One loop tyrosine, held between two arginines, gives this site its character: a flat aromatic ring in a strongly positive stretch of surface. It belongs to an N-acetyltransferase family protein from Macrococcus, and the binder set against it is a minibinder of 73 residues. Every structure and every change in binding described here is the output of a computer model; none has been measured.

Target sequence: MNIRPGELKDLSAITAIYNQGIEDGIATLEVRGKSEEEVRIWLFDRSERYSVLVIEEEGVIAGWTALQPYRYRAAYEGVAELSIYIDRNQRGKGIGRKLLNALEKSAQLNNFHKLMLMVLEINESAHQLYLKCGFRDIGIFENHGYQHGQYYNVRIMEKLI

Starting binder sequence: RVKSFTVKRERVGNLEFIIVTRENEEGSVSIHVIIYDIDSDLAYLFWVDSEGRLHYIDKRYRSDIDYTIEVLR

Modelled complex:
Amino acid sequence: MNIRPGELKDLSAITAIYNQGIEDGIATLEVRGKSEEEVRIWLFDRSERYSVLVIEEEGVIAGWTALQPYRYRAAYEGVAELSIYIDRNQRGKGIGRKLLNALEKSAQLNNFHKLMLMVLEINESAHQLYLKCGFRDIGIFENHGYQHGQYYNVRIMEKLI
Amino acid sequence: RVKSFTVKRERVGNLEFIIVTRENEEGSVSIHVIIYDIDSDLAYLFWVDSEGRLHYIDKRYRSDIDYTIEVLR
């Protein structure tokens, strides 16, 4: 498997994998899928300081990860929020750790000093992944994410890098 | 990947419209609009879709406008 910067040729795969997460109830804070145009604006039509990385095997995208600005405030310019999305048929294969390690290195090179993330409290496998990668628990927002007719607790984690 | 990046400003009454146009090397174009309301000292960030519809992204303080523009570069 090869990790590389995401490109516009990857847009359809990135969008499809993102929307799988919504359908499967894995994406914590979104209730609605995104179009390819929305994903392009969100991830590609912005500064390359906010990395988008894909992991592929033989031209097939198995997952992706990205940084985004935290709150679009100048005082927070050194902080990035991250997210990781893995194709439903590729989960449980250590892809998340590989993507996270590469994203952290990219974030360091782009002069971010902290990464932060949100994850559903019930997503224990993601929680353990982030702990093993050196993230620490900050707290839990109770009944914060709304999906499929109910509220879910949302865990906040961070790592100084 | 960016071929050109243009920032145009137009003031109409108490509003300043800041239009950010990004052309990528492969030919795609994205447009963002920041509407700064001088009275409230708040700015509102939008992106413009291919059908010309505005989509609200978030609210900014005046002091964050230049940072916002650099994020879009």

The tyrosine is the target's Y72, with R71 and R73 on either side. In the starting design the binder's R60, Y67 and V71 lie against it. Y67, on the binder's helix, also hydrogen-bonds to the target's Y50, while D64, on the same helix, forms a salt bridge with the target's R73. The other half of the site is a target helix and the loop after it. There the binder's W47 covers E37, E38 and I41, S50 hydrogen-bonds to E37, and R22 and N24 both engage D45, R22 through a salt bridge. At the edges, the binder's R1 pairs with E48 and its E26 rests on L8.

Trial 1 makes two swaps, S30W on a central strand and D64Q on the helix. The pair is predicted to destabilize the complex strongly, and the best design so far stays as it was. Before the swaps, S30 sits against the target's D45 and D64 holds R73 by charge. The model settles on no reliable arrangement for the new side chains. Glutamine has no charge to offer R73, which may be part of the cost, but the swaps are not separated.

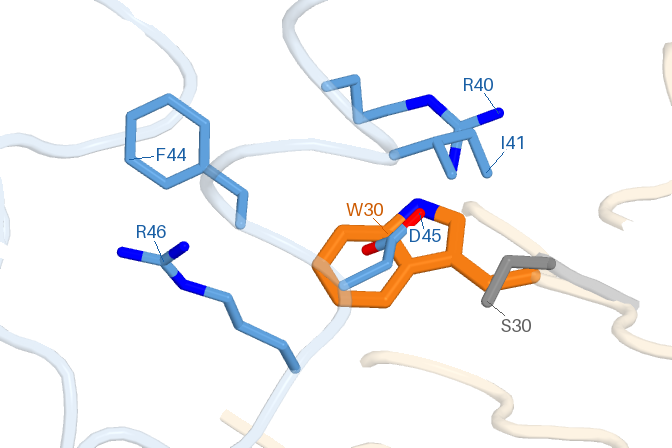
The binder's S30W from trial 1, laid onto the earlier design's pose, near the target's R40, I41, F44, D45 and R46, with the old side chain gray, the new one orange and the target's residues blue. Here and below, any dashes link polar atoms that lie close in one sampled model; the text follows the consensus of the predictions, so the two can differ.

Trial 2 is a single swap at the binder's first residue, R1W. The variant is predicted to bind more weakly, so it is not carried forward. R1 lies along the target's F44 and E48 and forms a salt bridge with E48. Where the tryptophan goes is uncertain in the model. A likely reason for the loss is that tryptophan, though large, is neutral and cannot replace the charge pairing.

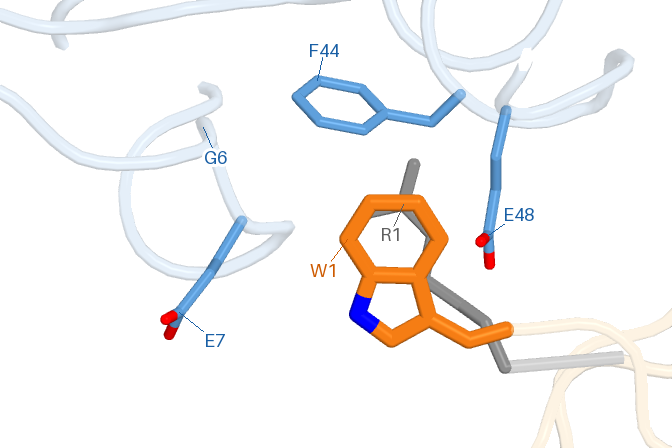
The binder's R1W from trial 2, near the target's G6, E7, F44 and E48.

Trial 3 combines H32Q, W47Q and R60K, all on strands. Together they are predicted to destabilize the complex by a wide margin, and the best design so far is unchanged. W47 covers the target's E37, E38 and I41, R60 lies on Y72, and H32 only grazes I41 and D45. The new contacts cannot be read with confidence. Losing the broad aromatic surface of W47 is a plausible cost, though no single swap can be blamed.

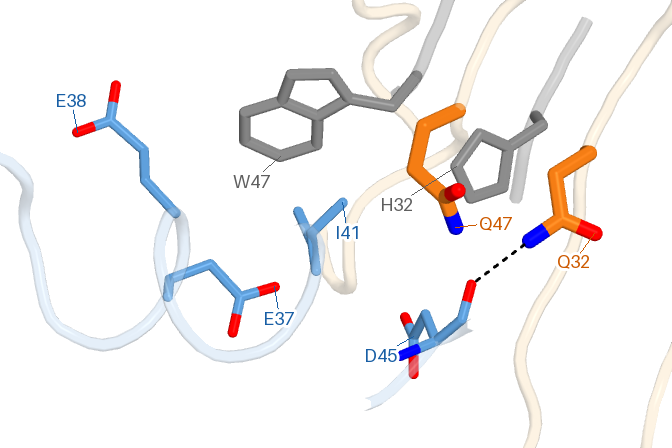
The binder's W47Q and H32Q from trial 3, near the target's E37, E38, I41 and D45.

In trial 4 the swaps are R22F, Y67K and T68R. The model predicts much weaker binding, and the design is set aside. R22 has a salt bridge to the target's D45 and a hydrogen bond to the backbone of F44; Y67 bonds to Y50 and lies across Y72, R73, A74 and E77; T68 has no lasting contact at this stage. The variant's pose is unreliable. Phenylalanine cannot pair with D45 by charge, which probably hurts, but the share of each swap is unknown.

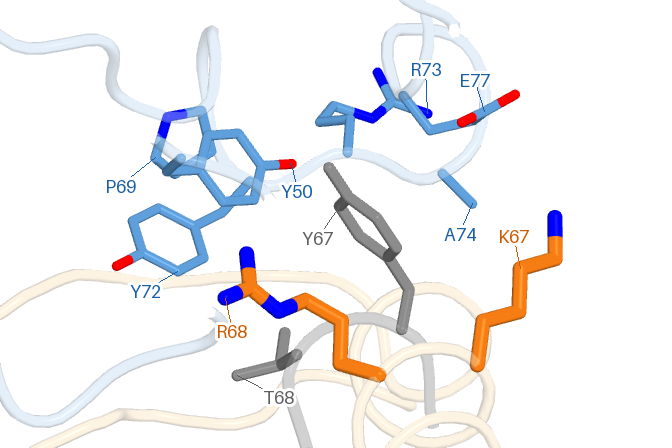
The binder's Y67K and T68R from trial 4, laid onto the earlier design's pose, near the target's Y50, P69, Y72, R73, A74 and E77.

Trial 5 returns to the same strand position with R22E alone. It is predicted to destabilize the complex strongly, and the best design so far stands. The arginine's salt bridge with the target's D45 cannot survive this swap. The detailed pose is again uncertain, but the chemistry suggests a simple reason: glutamate places a negative charge near the target's own negative D45.

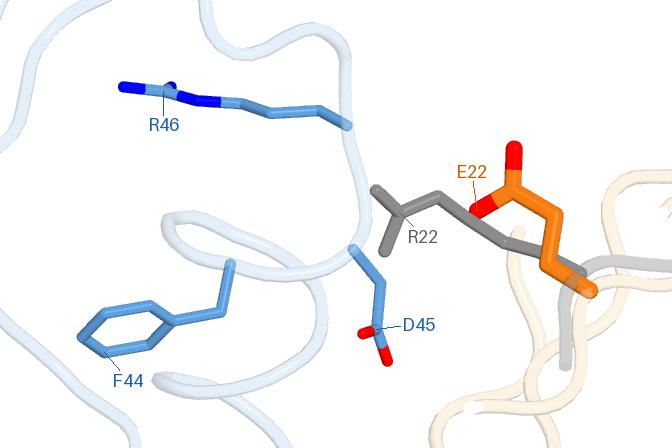
The binder's R22E from trial 5, laid onto the earlier design's pose, near the target's F44, D45 and R46.

Trial 6 tests Y61D, on the last strand. Predicted binding is essentially unchanged, and the swap is not kept. Y61 rests on the target's R73, whereas the aspartate scarcely reaches it. Elsewhere S28 now meets R40 and L45 meets Y72, while the salt bridges from R1 to E48 and from D64 to R73 disappear. These gains and losses may offset one another.

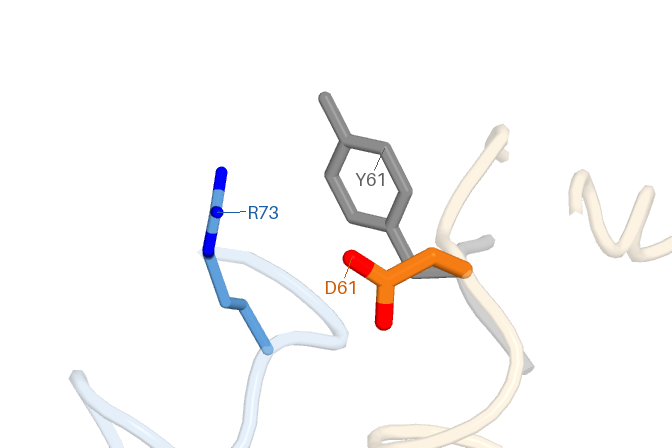
The binder's Y61D from trial 6, near the target's R73.

Trial 7 swaps one helix residue, E70L. The result is predicted to bind more weakly, leaving the best design so far in place. E70 has only a slight brush with the target's S47, and the leucine's position is not well resolved. A greasy side chain may simply find little to suit it beside a polar serine.

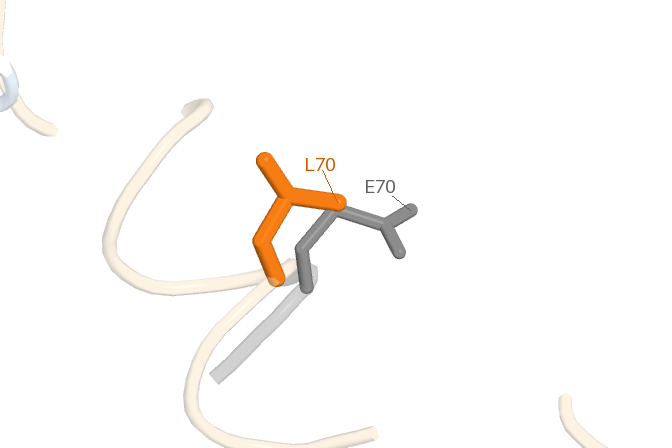
The binder's E70L from trial 7, with no target residue close enough to be drawn.

Trial 8 lengthens an acid on the third strand, D37E. This swap is predicted to stabilize the complex, and the design carrying it becomes the best design so far. Neither the aspartate nor the glutamate holds a steady contact with the target. At a distance, R1's backbone gains a hydrogen bond to E48, and S50 loses one of its hydrogen bonds to E37. The contacts do not explain the improvement.

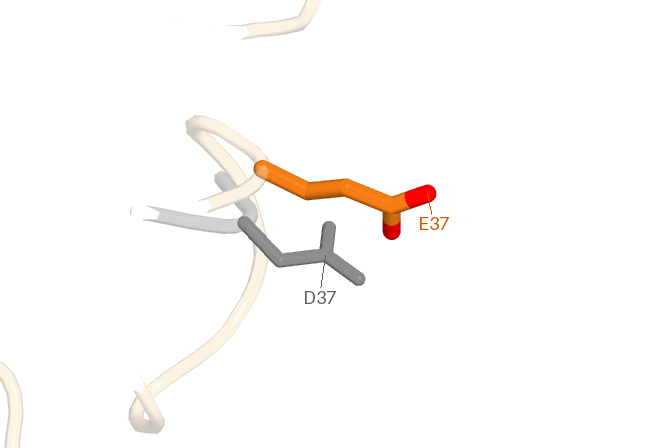
The binder's D37E from trial 8, with no target residue close enough to be drawn.

Trial 9 builds on that design with S4Y, K59E and R60L. The three together are predicted to bind much more tightly, and all are carried forward. E59 forms a salt bridge with the target's R73, and its backbone bonds to R71 and R73, where K59 had no steady contact. L60 touches Y72 and R73 only lightly, and Y4 does not engage the target. Nearby, L45 now meets Y72, while D64 gives up its salt bridge with R73. A reasonable inference is that removing positive charge beside the target's arginines helps, although the swaps were not tried apart.

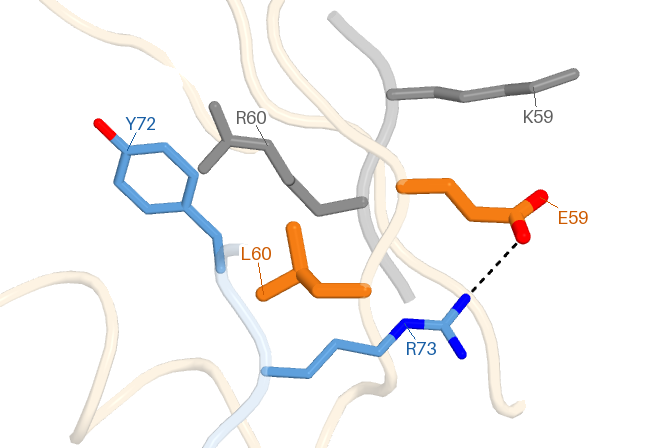
The binder's K59E and R60L from trial 9, near the target's Y72 and R73.

Trial 10 reverses a charge in a binder loop, E26R. The complex is predicted to be strongly destabilized, and the best design so far is kept. Glutamate rests on the target's L8; arginine instead lies on F44 and E48 and hydrogen-bonds to the backbones of R46 and Y50. R22, N24 and S28 gain hydrogen bonds too, and S50 loses one to E37. With so much gained, the contacts do not account for the drop.

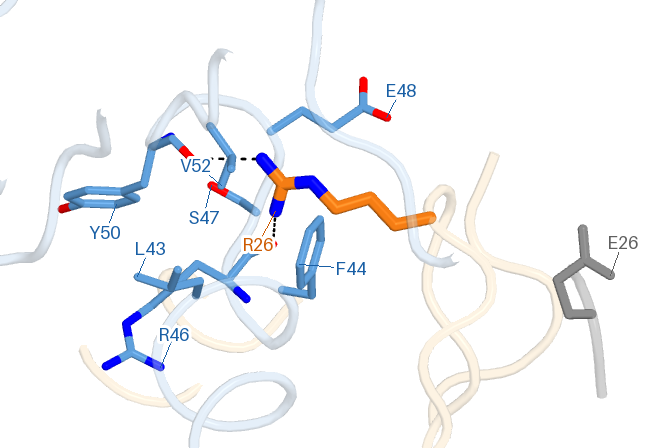
The binder's E26R from trial 10, with the old binder laid onto the new pose, near the target's L43, F44, R46, S47, E48, Y50 and V52.

Trial 11 pairs E26D in the same loop with E70R on the helix. The pair is predicted to bind more tightly, and this becomes the best design so far. D26 touches the target's L8 less than glutamate did, and R70, like E70, barely meets S47. The visible gains lie elsewhere: N24 and S30 both hydrogen-bond to D45, while V71 loses its contact with Y50. Better polar partners for the acidic D45 may be the reason, but neither swap can be credited alone.

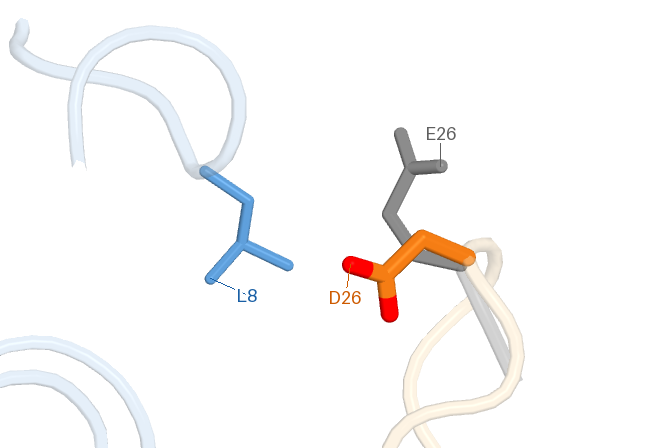
The binder's E26D from trial 11, near the target's L8.

Trial 12 swaps N24F on the second strand and R73L at the binder's last residue. Binding is predicted to be far weaker, and neither swap is kept. N24 sits on the target's L8 and hydrogen-bonds to D45. Phenylalanine covers L8, R40 and D45 but loses that bond, and R22 loses its salt bridge with D45. L73 grazes R46 and S47 much as the arginine did. The likely problem is an aromatic ring where D45 needs polar or charged company, though R73L may contribute.

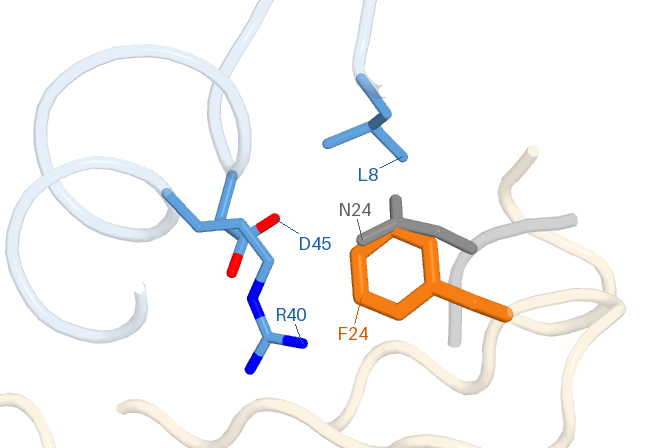
The binder's N24F from trial 12, near the target's L8, R40 and D45.

Trial 13 brings H32K on a strand together with I38V in a loop. The model sees no real difference in binding, so the best design so far stays. H32 only skims the target's I41 and D45, while the lysine hydrogen-bonds to the backbone of D45. Neither I38 nor V38 holds the target. S50 also loses a hydrogen bond to E37, which may cancel the lysine's gain.

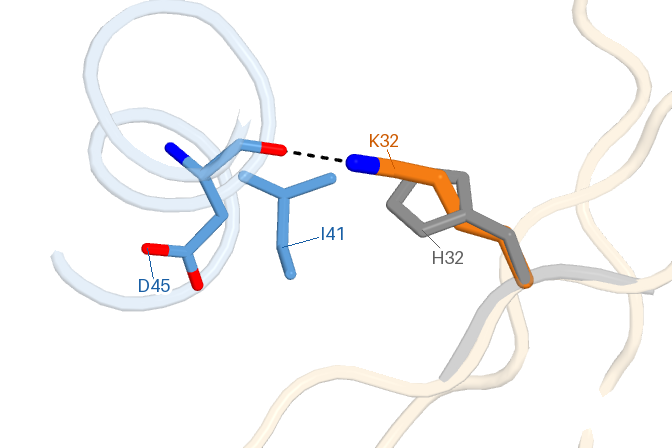
The binder's H32K from trial 13, near the target's I41 and D45.

Trial 14 changes two strand residues, T6E and E23Q. Predicted binding stays level, and the swaps are left out. None of the side chains, old or new, has a steady contact with the target; the only change is that D26 settles more firmly on L8. Positions this far from the interface can plausibly change without much effect.

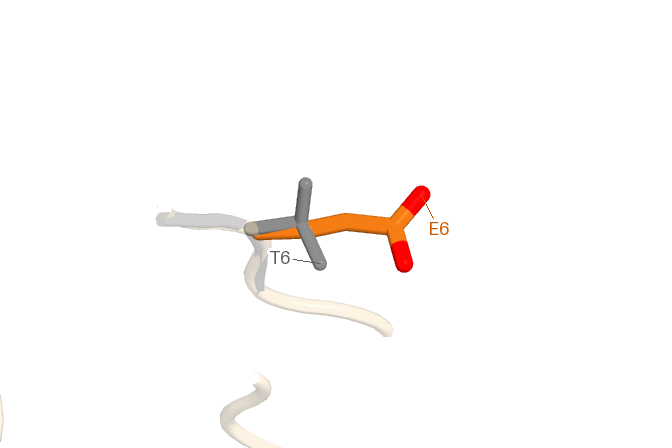
The binder's T6E from trial 14, with no target residue close enough to be drawn.

Trial 15 takes H32Q along with L72Y and R73M at the binder's tail. The complex is predicted to be much less stable, and the best design so far remains. This happens even though Y72 of the binder lies on the target's R46, P69 and Y72 and hydrogen-bonds to S47 and Y72, and M73 gains a backbone bond to S47. Meanwhile N24 leaves L8 and D58 leaves R71. Those losses look too small to explain the result.

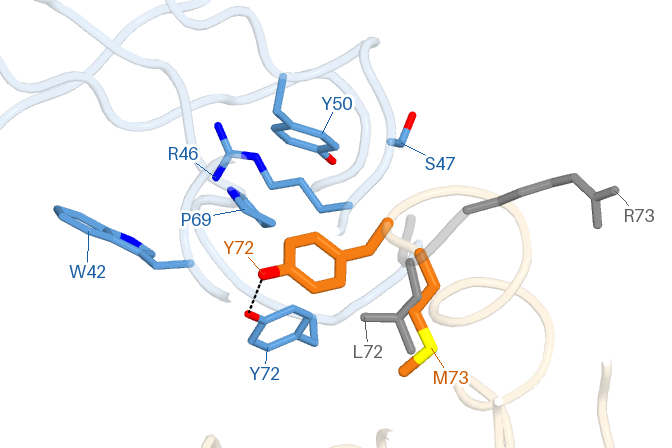
The binder's L72Y and R73M from trial 15, near the target's W42, R46, S47, Y50, P69 and Y72.

Trial 16 joins T68V, R70Y and R73K, all near the binder's end. Together they are predicted to bind far more weakly, and the best design so far does not change. T68 lies on the target's Y72 and hydrogen-bonds to its backbone; valine keeps the first contact but not the second. D58 also loses its hold on R71 and on the backbone of Y72. Valine's missing hydroxyl is a likely part of the cost, though R70Y and R73K are not ruled out.

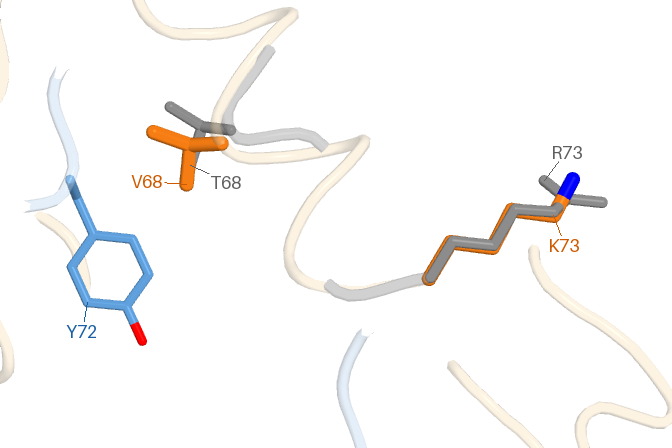
The binder's T68V and R73K from trial 16, near the target's Y72.

The best design overall is the one from trial 11, carrying S4Y, E26D, D37E, K59E, R60L and E70R. It is predicted to bind much more tightly than the starting design, with a confidently modelled interface.

Final binder sequence: RVKYFTVKRERVGNLEFIIVTRENEDGSVSIHVIIYEIDSDLAYLFWVDSEGRLHYIDELYRSDIDYTIRVLR

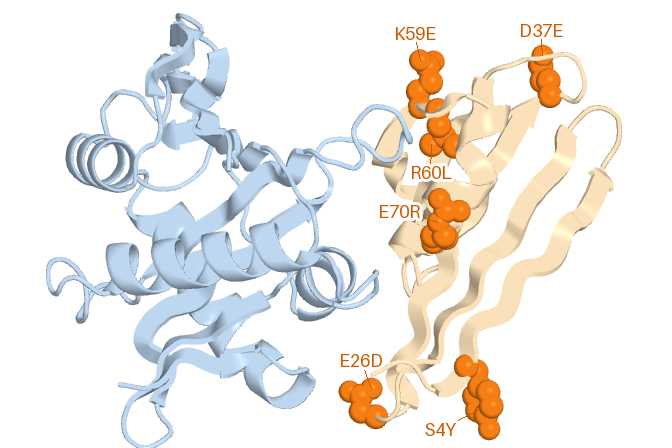
The whole final complex, with the target pale blue, the binder pale orange and the side chains that differ from the start shown as orange spheres.

What the predictions favor is a binder that answers each patch of this target in kind. Around the target's Y72, they favor a close-fitting surface: in the final model L45, I57, Y67, T68 and V71 all lie against it, and T68 adds a hydrogen bond to its backbone. Swaps at Y67 and T68 appear only in groups that do badly, so their individual weight is unproven.

Beside Y72, the arginines R71 and R73 call for acids. In the final model D58 pairs with R71 and D64 with R73. Positive side chains at binder positions 59 and 60 are best avoided, since K59E and R60L arrive with the largest predicted gain, though alongside S4Y. Y61 seems more forgiving, as aspartate does equally well there.

The target's D45 wants a positive or polar partner. R22 is the clearest case: glutamate alone is predicted to be very costly, and phenylalanine fails in company. N24 and S30 support it with hydrogen bonds, and bulky aromatic swaps at either position fare badly, always with another swap present. On the helix surface formed by E37, E38 and I41, a broad aromatic such as W47 looks suitable, with S50 bonding to E37, but W47 is tested only within a group.

At the edges, position 26 favors a short acid over arginine, and position 70 tolerates charge better than leucine. The binder's own R73 is best left alone for now, since every group that changes it does poorly. Finally, added contacts are no guarantee: E26R and L72Y both gain them in designs predicted to bind far more weakly, while D37E helps without touching the target.